# Editing a nanobody against a Methanoregula death-on-curing family toxin

A tyrosine, set in a loop between a glycine and a leucine, is the only aromatic residue at this binding site. The target is a type II toxin-antitoxin system death-on-curing family toxin from an unclassified Methanoregula, possibly one domain of it, and the binder is a 118-residue nanobody. All structures and binding outcomes here are computational predictions, with no assay behind them.

Target sequence: MKAGILSEKEITAREIIEIHADILRDFGGTSGIRDTGTLDYVIYQVNRSRKVIRKSSIILHGIATGHPFVDGNKRTAFVAADNLVRDQGYLISATDEEVVSFMIEVAEYKHTRESVETWLKEKTGL

Starting nanobody: EVQLQESGGGLVQAGGSLRLSCAASGSISSALAMGWYRQAPGKQREVVAVILKSGRTNYVDSVKGRFTISRDNAKNTVYLQMNSLKPEDTAVYYCNVKWSDDVDDQEWGKGTLVTVSS

This is the structural model for those sequences.
Amino acid sequence: MKAGILSEKEITAREIIEIHADILRDFGGTSGIRDTGTLDYVIYQVNRSRKVIRKSSIILHGIATGHPFVDGNKRTAFVAADNLVRDQGYLISATDEEVVSFMIEVAEYKHTRESVETWLKEKTGL
Amino acid sequence: EVQLQESGGGLVQAGGSLRLSCAASGSISSALAMGWYRQAPGKQREVVAVILKSGRTNYVDSVKGRFTISRDNAKNTVYLQMNSLKPEDTAVYYCNVKWSDDVDDQEWGKGTLVTVSS
Repeated sequence: MKAGILSEKEITAREIIEIHADILRDFGGTSGIRDTGTLDYVIYQVNRSRKVIRKSSIILHGIATGHPFVDGNKRTAFVAADNLVRDQGYLISATDEEVVSFMIEVAEYKHTRESVETWLKEKTGL
Repeated sequence: EVQLQESGGGLVQAGGSLRLSCAASGSISSALAMGWYRQAPGKQREVVAVILKSGRTNYVDSVKGRFTISRDNAKNTVYLQMNSLKPEDTAVYYCNVKWSDDVDDQEWGKGTLVTVSS
């Protein structure tokens, strides 16, 4: 059996919203979606790519910089990207400190989507 | 197209060990990554261990220190040594080869059942 189902699964806004809700439950913060249009745009772009790491970079960068939620954007961005990488059969190998430092840099607009992609390739070994 | 054949599954008591093998019908030396995945009843398939072309390995947290992935390119075979098995490790284990970062550029094995009894 080919694994085409796994490789062609589309990401939905509902899945990202569920991740965000779990994060607020665990870490606190003000709930709510600040901008549904921003989230929809990120999802649209993700689903146009077939490349695992590119898809993850779009999610990570788009959520961390676009702030579709009131709170928890950095953590939601990373968890969503990490979930997608794992769903597609890869693992991000980075320490908690490396992740925190990187996500702060992304949220401060120090990384392009392309440099996020490079970081993810390095941390998955691709 | 390369075909993958898993072997080594079976029934084992908790605390026991199993070694899974995945024999490929052709060369795996150019593969970007090979890995082991598992699917427990009613759950989605999850990655367990990955070995990259460079030899670098990655593991899901729940198996770190207990499982070891390795590959033998000369034999076109990938292994998963599973030690200190727990009932939670019960699943069908699948071998996978990824030729590139494209989500479609991969092959899957048929799976081998591992059952860990308490």

Numbering is sequential along each chain, not an antibody scheme. Initially, the binder's framework meets the target loop around Y90, CDR1 and CDR2 reach the target's C-terminus, and CDR3 runs along target R50 to V52. Each mutant is built on and compared with the reference, the best design so far.

## 1. L52I and R56F

If L52I and R56F go ahead, the starting design is predicted to be far outperformed. In CDR2, leucine touches target G125, while isoleucine also reaches Y90 and L126. Arginine hydrogen-bonds to the backbone of target E122 and K123; phenylalanine instead lies against T124 and G125. Nonpolar packing appears to suit this C-terminal surface, though neither edit can be credited alone. This mutant becomes the reference.

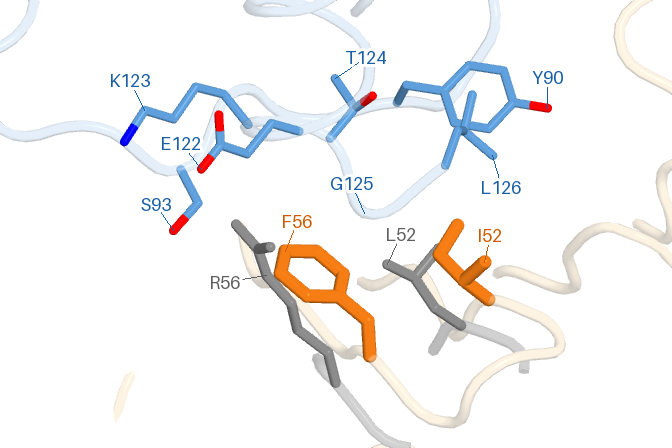
R56F and L52I near target Y90 and T124 to L126, with old side chains gray, new ones orange and target residues blue. Throughout, dashed lines are the polar contacts of just the one model drawn; only those that persist from model to model count as bonds in the text.

## 2. D101R

Under D101R, interaction with the target is predicted to be strongly disfavoured. The CDR3 aspartate forms a salt bridge with target K51 and a backbone hydrogen bond with target V52. With arginine, no reliable complex emerges, plausibly because a positive charge now faces lysine. The reference stands.

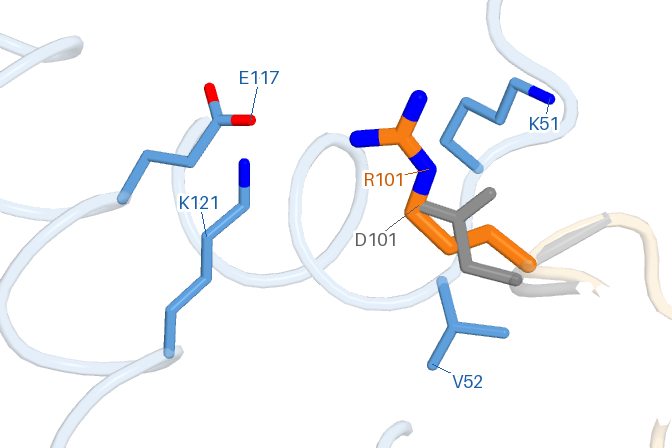
D101R, overlaid on the earlier pose, near target K51, V52 and K121.

## 3. F56V

With F56V, predicted binding suffers. Valine keeps phenylalanine's contact with target G125 but loses T124, suggesting that it is too small to cover this stretch. A new hydrogen bond from binder N58 to the T124 backbone apparently does not compensate. Phenylalanine stays.

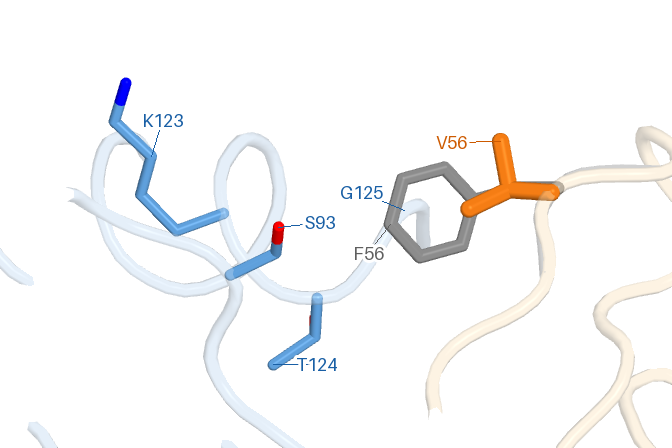
F56V near target T124 and G125.

## 4. F56Y and S100Y

The effect of F56Y and S100Y on modelled binding is strongly negative. Binder F56 rests on target T124 and G125, while S100 in CDR3 only grazes target Y90. The mutant cannot be placed with confidence, so whether the added hydroxyl at 56 or the bulk at 100 is responsible remains open. Neither edit is kept.

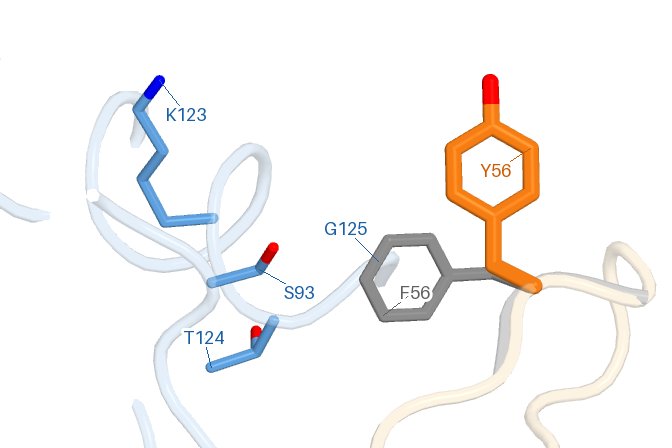
F56Y, overlaid on the earlier pose, near target T124 and G125.

## 5. Q106S

What Q106S does to predicted binding is improve it. The CDR3 glutamine only brushes target Q88, and serine makes no lasting contact. Elsewhere, binder V60, K98 and D102 gain packing on target L91, G89 and K51, respectively, while binder D104 loses a salt bridge to target R50. The benefit seems indirect, perhaps from the loop resettling. This mutant becomes the reference.

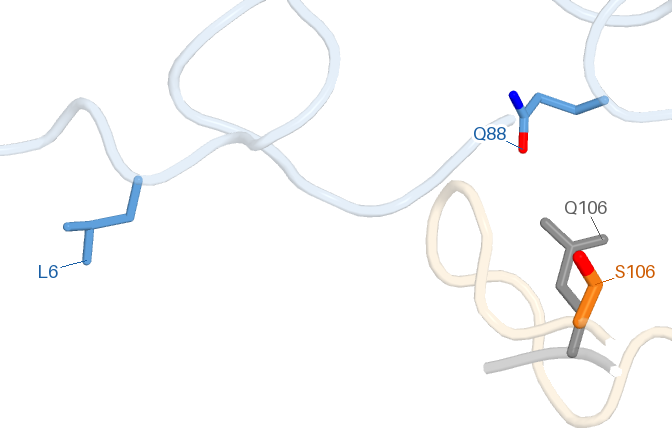
Q106S near target L6 and Q88.

## 6. F56V and D102Y

Together, F56V and D102Y sharply decrease the binder's predicted affinity. In the reference, F56 covers target S93, T124 and G125, and D102 in CDR3 pairs with target K51. The mutant has no dependable binding mode. F56V alone cost less in mutant 3, so replacing the acid probably adds to the loss. The reference stands.

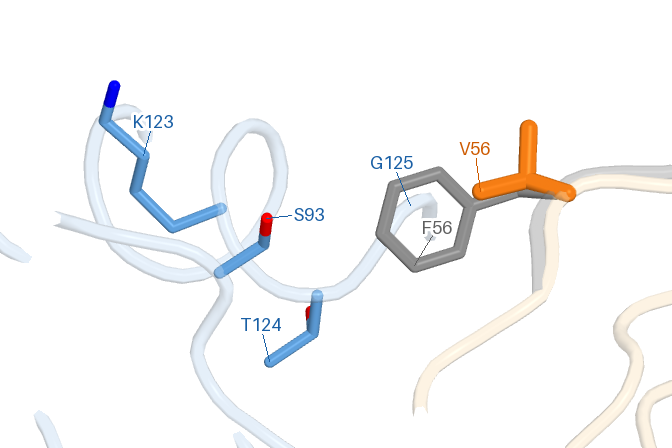
F56V, overlaid on the earlier pose, near target S93, T124 and G125.

## 7. N58A and D101E

If N58A and D101E are made, the reference is predicted to be outperformed. In CDR2, alanine keeps asparagine's packing on target L91 but gives up its hydrogen bond to that backbone. The longer glutamate retains the backbone bond to target V52 and switches its salt bridge from target K51 to K121. This may spread CDR3's acids over more of the basic surface, although the edits are not separated. Both carry forward into the new reference.

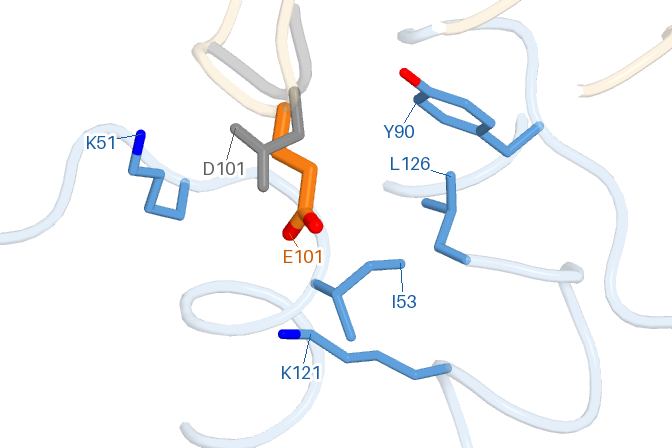
D101E near target K51 and K121.

## 8. K98L

Under K98L, the modelled interaction is disfavoured. At the base of CDR3, leucine contacts target G89 and Y90 just as lysine does, so local packing does not explain the result. Binder D104 moves close to target E8, where like charges may repel, and binder V47 loses target G89. Lysine stays.

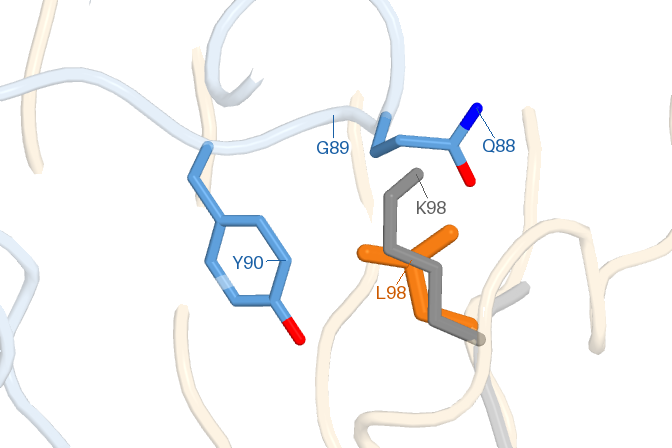
K98L near target Q88, G89 and Y90.

## 9. L32H and D102L

With L32H and D102L, predicted binding suffers greatly. L32 in CDR1 normally meets target L126, and binder D102 forms salt bridges with target R50 and K51. No trustworthy complex is obtained. Either a polar ring facing leucine or the missing negative charge could be responsible. Both edits are dropped.

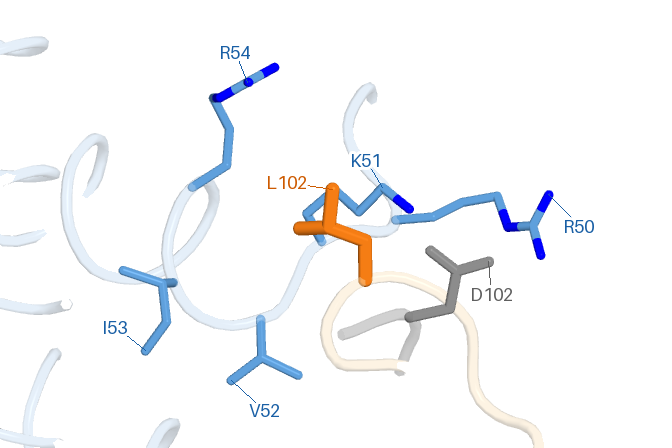
D102L, overlaid on the earlier pose, near target R50 and K51.

## 10. L32I and D102A

The computed effect of L32I and D102A on binding is negative. Isoleucine only skims target Y90 and L126, whereas leucine sits against L126. Alanine cannot form aspartate's salt bridges and makes only glancing contact with target R50 to V52. Both positions loosen, and either may account for the loss. The reference stands.

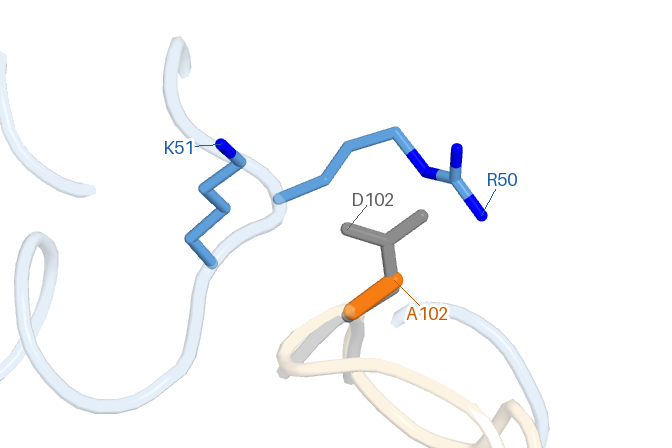
D102A near target R50 and K51.

## 11. V103L and D104T

What V103L and D104T do to predicted binding is greatly reduce it. Leucine keeps valine's packing on target K55 and Q88 but loses the backbone hydrogen bond to target R50. Threonine gives up aspartate's hydrogen bonding with Q88 and only grazes target L6 and R50. Binder E101 also loses its backbone bond to target V52, and D102 its bridge to target K51, suggesting that CDR3 has slipped. Neither edit is kept.

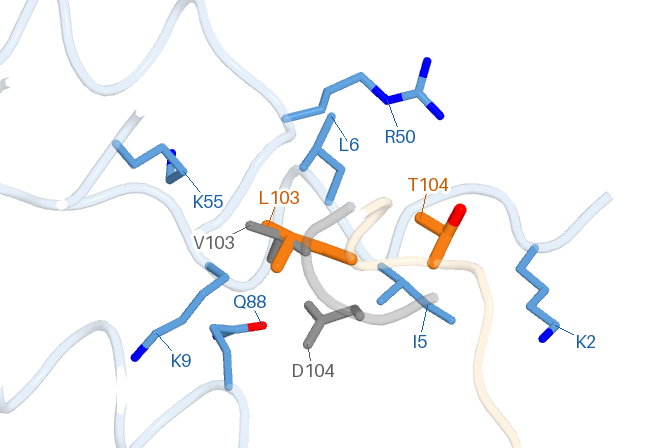
V103L and D104T near target R50, K55 and Q88.

## 12. F56M and D104E

Within the binder, F56M and D104E decrease predicted affinity. Methionine retains target T124 and G125 but, unlike the ring, misses S93. Glutamate trades hydrogen bonding with target Q88 for a salt bridge to target R50, while binder D102 loses its bridge to target K51. Keeping the charge at 104 may not preserve the geometry, although methionine could share the blame. The reference stands.

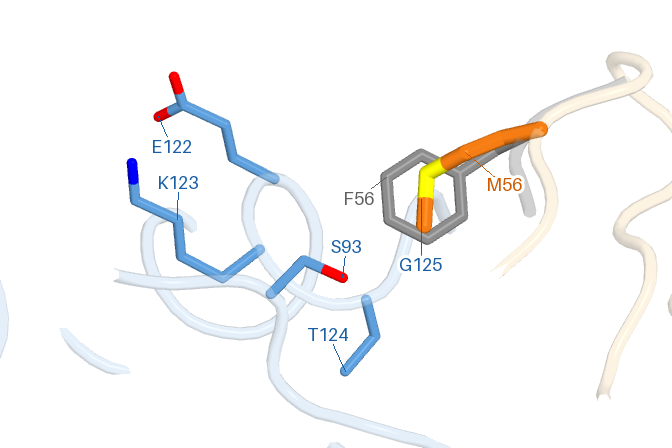
F56M near target S93, T124 and G125.

## 13. D102P and D104A

If D102P and D104A go ahead, the reference is predicted to remain much the better binder. The edits remove the side chains that pair with target R50 and K51 and hydrogen-bond to target Q88. Proline may also distort CDR3, but the mutant's placement is too uncertain to tell. Both aspartates stay.

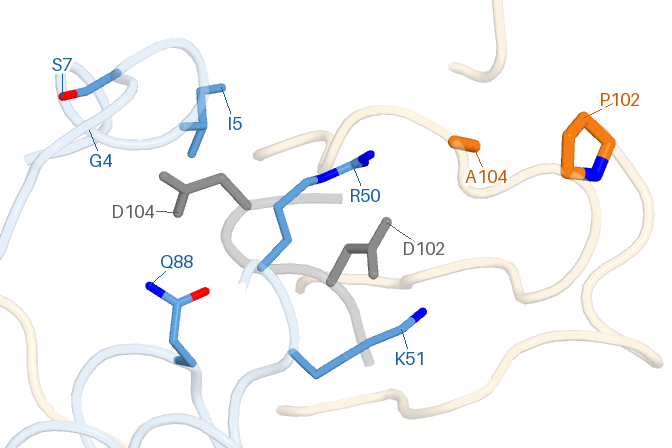
D102P and D104A, overlaid on the earlier pose, near target R50, K51 and Q88.

## 14. F56W

Under F56W, the predicted interaction is essentially unaffected. Tryptophan covers target S93, T124 and G125 as phenylalanine does, and also reaches K123. The surface seems to accommodate a larger ring without rewarding it. Phenylalanine is retained.

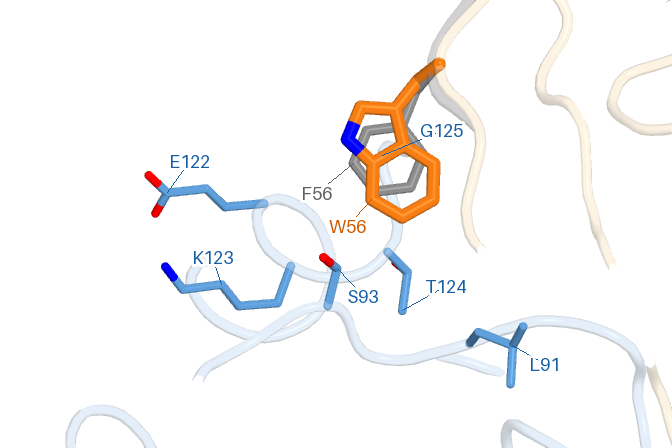
F56W near target S93 and K123 to G125.

## 15. I52F and F56P

With I52F and F56P, modelled binding suffers heavily. Phenylalanine at 52 keeps target Y90 and L126 and exchanges G125 for T124. Proline makes no stable contact, and binder V50 loses target L91. A ring at 52 apparently cannot replace the one at 56, and proline may also strain CDR2. The reference stands.

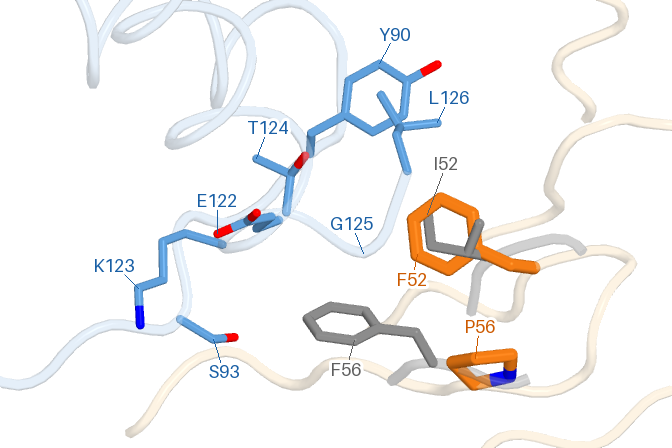
I52F and F56P near target Y90 and T124 to L126.

## 16. E101Y

The predicted effect of E101Y on binding is strongly negative. Tyrosine leans on target K51 and L126, but glutamate's salt bridge to target K121 and backbone bond to target V52 disappear. Binder D102 also loses its bridge to target K51. Aromatic packing seems a poor substitute for an acid between these lysines. Glutamate stays.

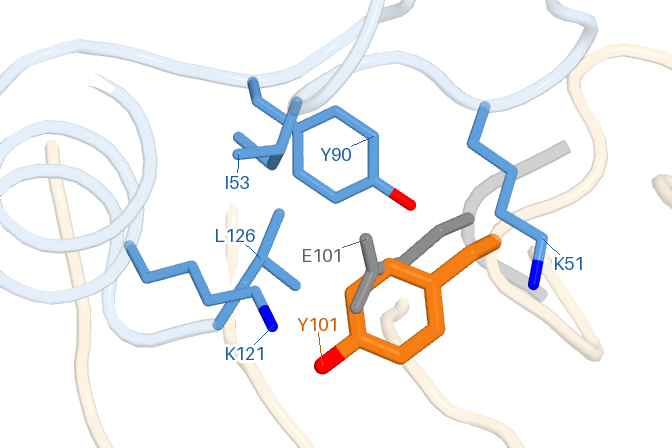
E101Y near target K51, K121 and L126.

## 17. F56A and D104G

What F56A and D104G do to computed binding is reduce it sharply. Alanine holds none of the ring's contacts with target S93, T124 and G125, and glycine only brushes target Q88, where aspartate hydrogen-bonds. Separate parts of the interface are stripped together, so their shares are unknown. Neither edit is kept.

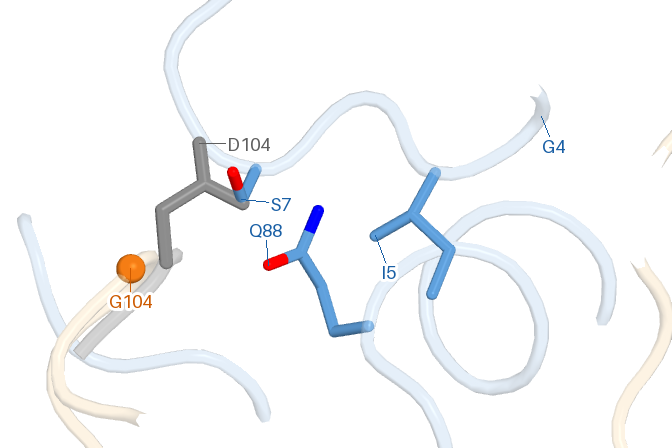
D104G near target S7 and Q88.

## 18. E101L and D102E

Together, E101L and D102E decrease the binder's predicted affinity. Leucine preserves the backbone bond to target V52 and touches target L126, but forfeits the salt bridge to target K121. Glutamate at 102 reproduces aspartate's pairing with target R50 and K51, making the lost charge at 101 the likelier cause. The reference stands.

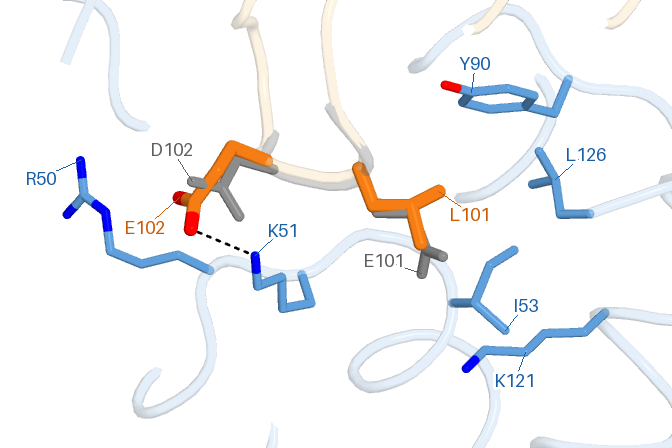
E101L and D102E near target R50, K51, K121 and L126.

## What this target wants from a binder

The best design is mutant 7, carrying L52I, R56F, N58A, D101E and Q106S. Its modelled interface is confident, and it is predicted to bind far better than the starting nanobody.

Final sequence: EVQLQESGGGLVQAGGSLRLSCAASGSISSALAMGWYRQAPGKQREVVAVIIKSGFTAYVDSVKGRFTISRDNAKNTVYLQMNSLKPEDTAVYYCNVKWSEDVDDSEWGKGTLVTVSS

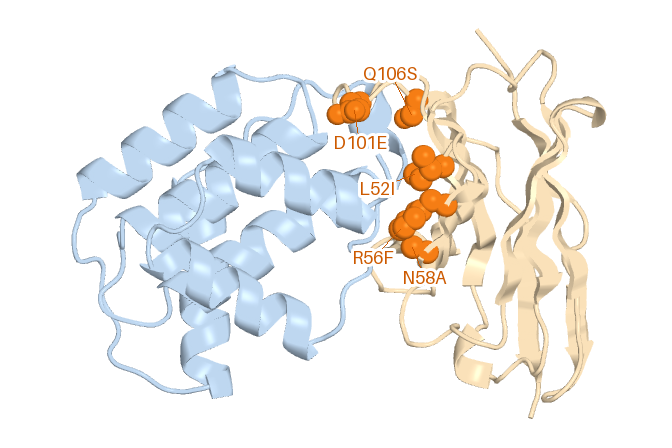
The final complex, with the target pale blue, the binder pale orange and side chains that differ from the start as orange spheres.

The predictions favour nonpolar cover over the target's C-terminus: binder L32 against L126, I52 against Y90, G125 and L126, and phenylalanine or tryptophan at 56. The target's G89 to L91 loop is held by binder Y37, V47, V50, A58, V60 and K98, of which only 58 and 98 were varied; at 98, lysine is preferred to leucine.

In CDR3, they favour acids facing the target's basic residues, with binder E101 toward target K121 and D102 toward target R50 and K51. Binder V103 maintains backbone pairing with target R50, D104 hydrogen-bonds to target Q88, and serine is preferred to glutamine at 106.

The clearest changes to avoid are arginine or tyrosine at binder position 101 and valine at 56. Removing the acid at 102 or replacing D104 also accompanies weaker predicted binding in every case, though always alongside another edit.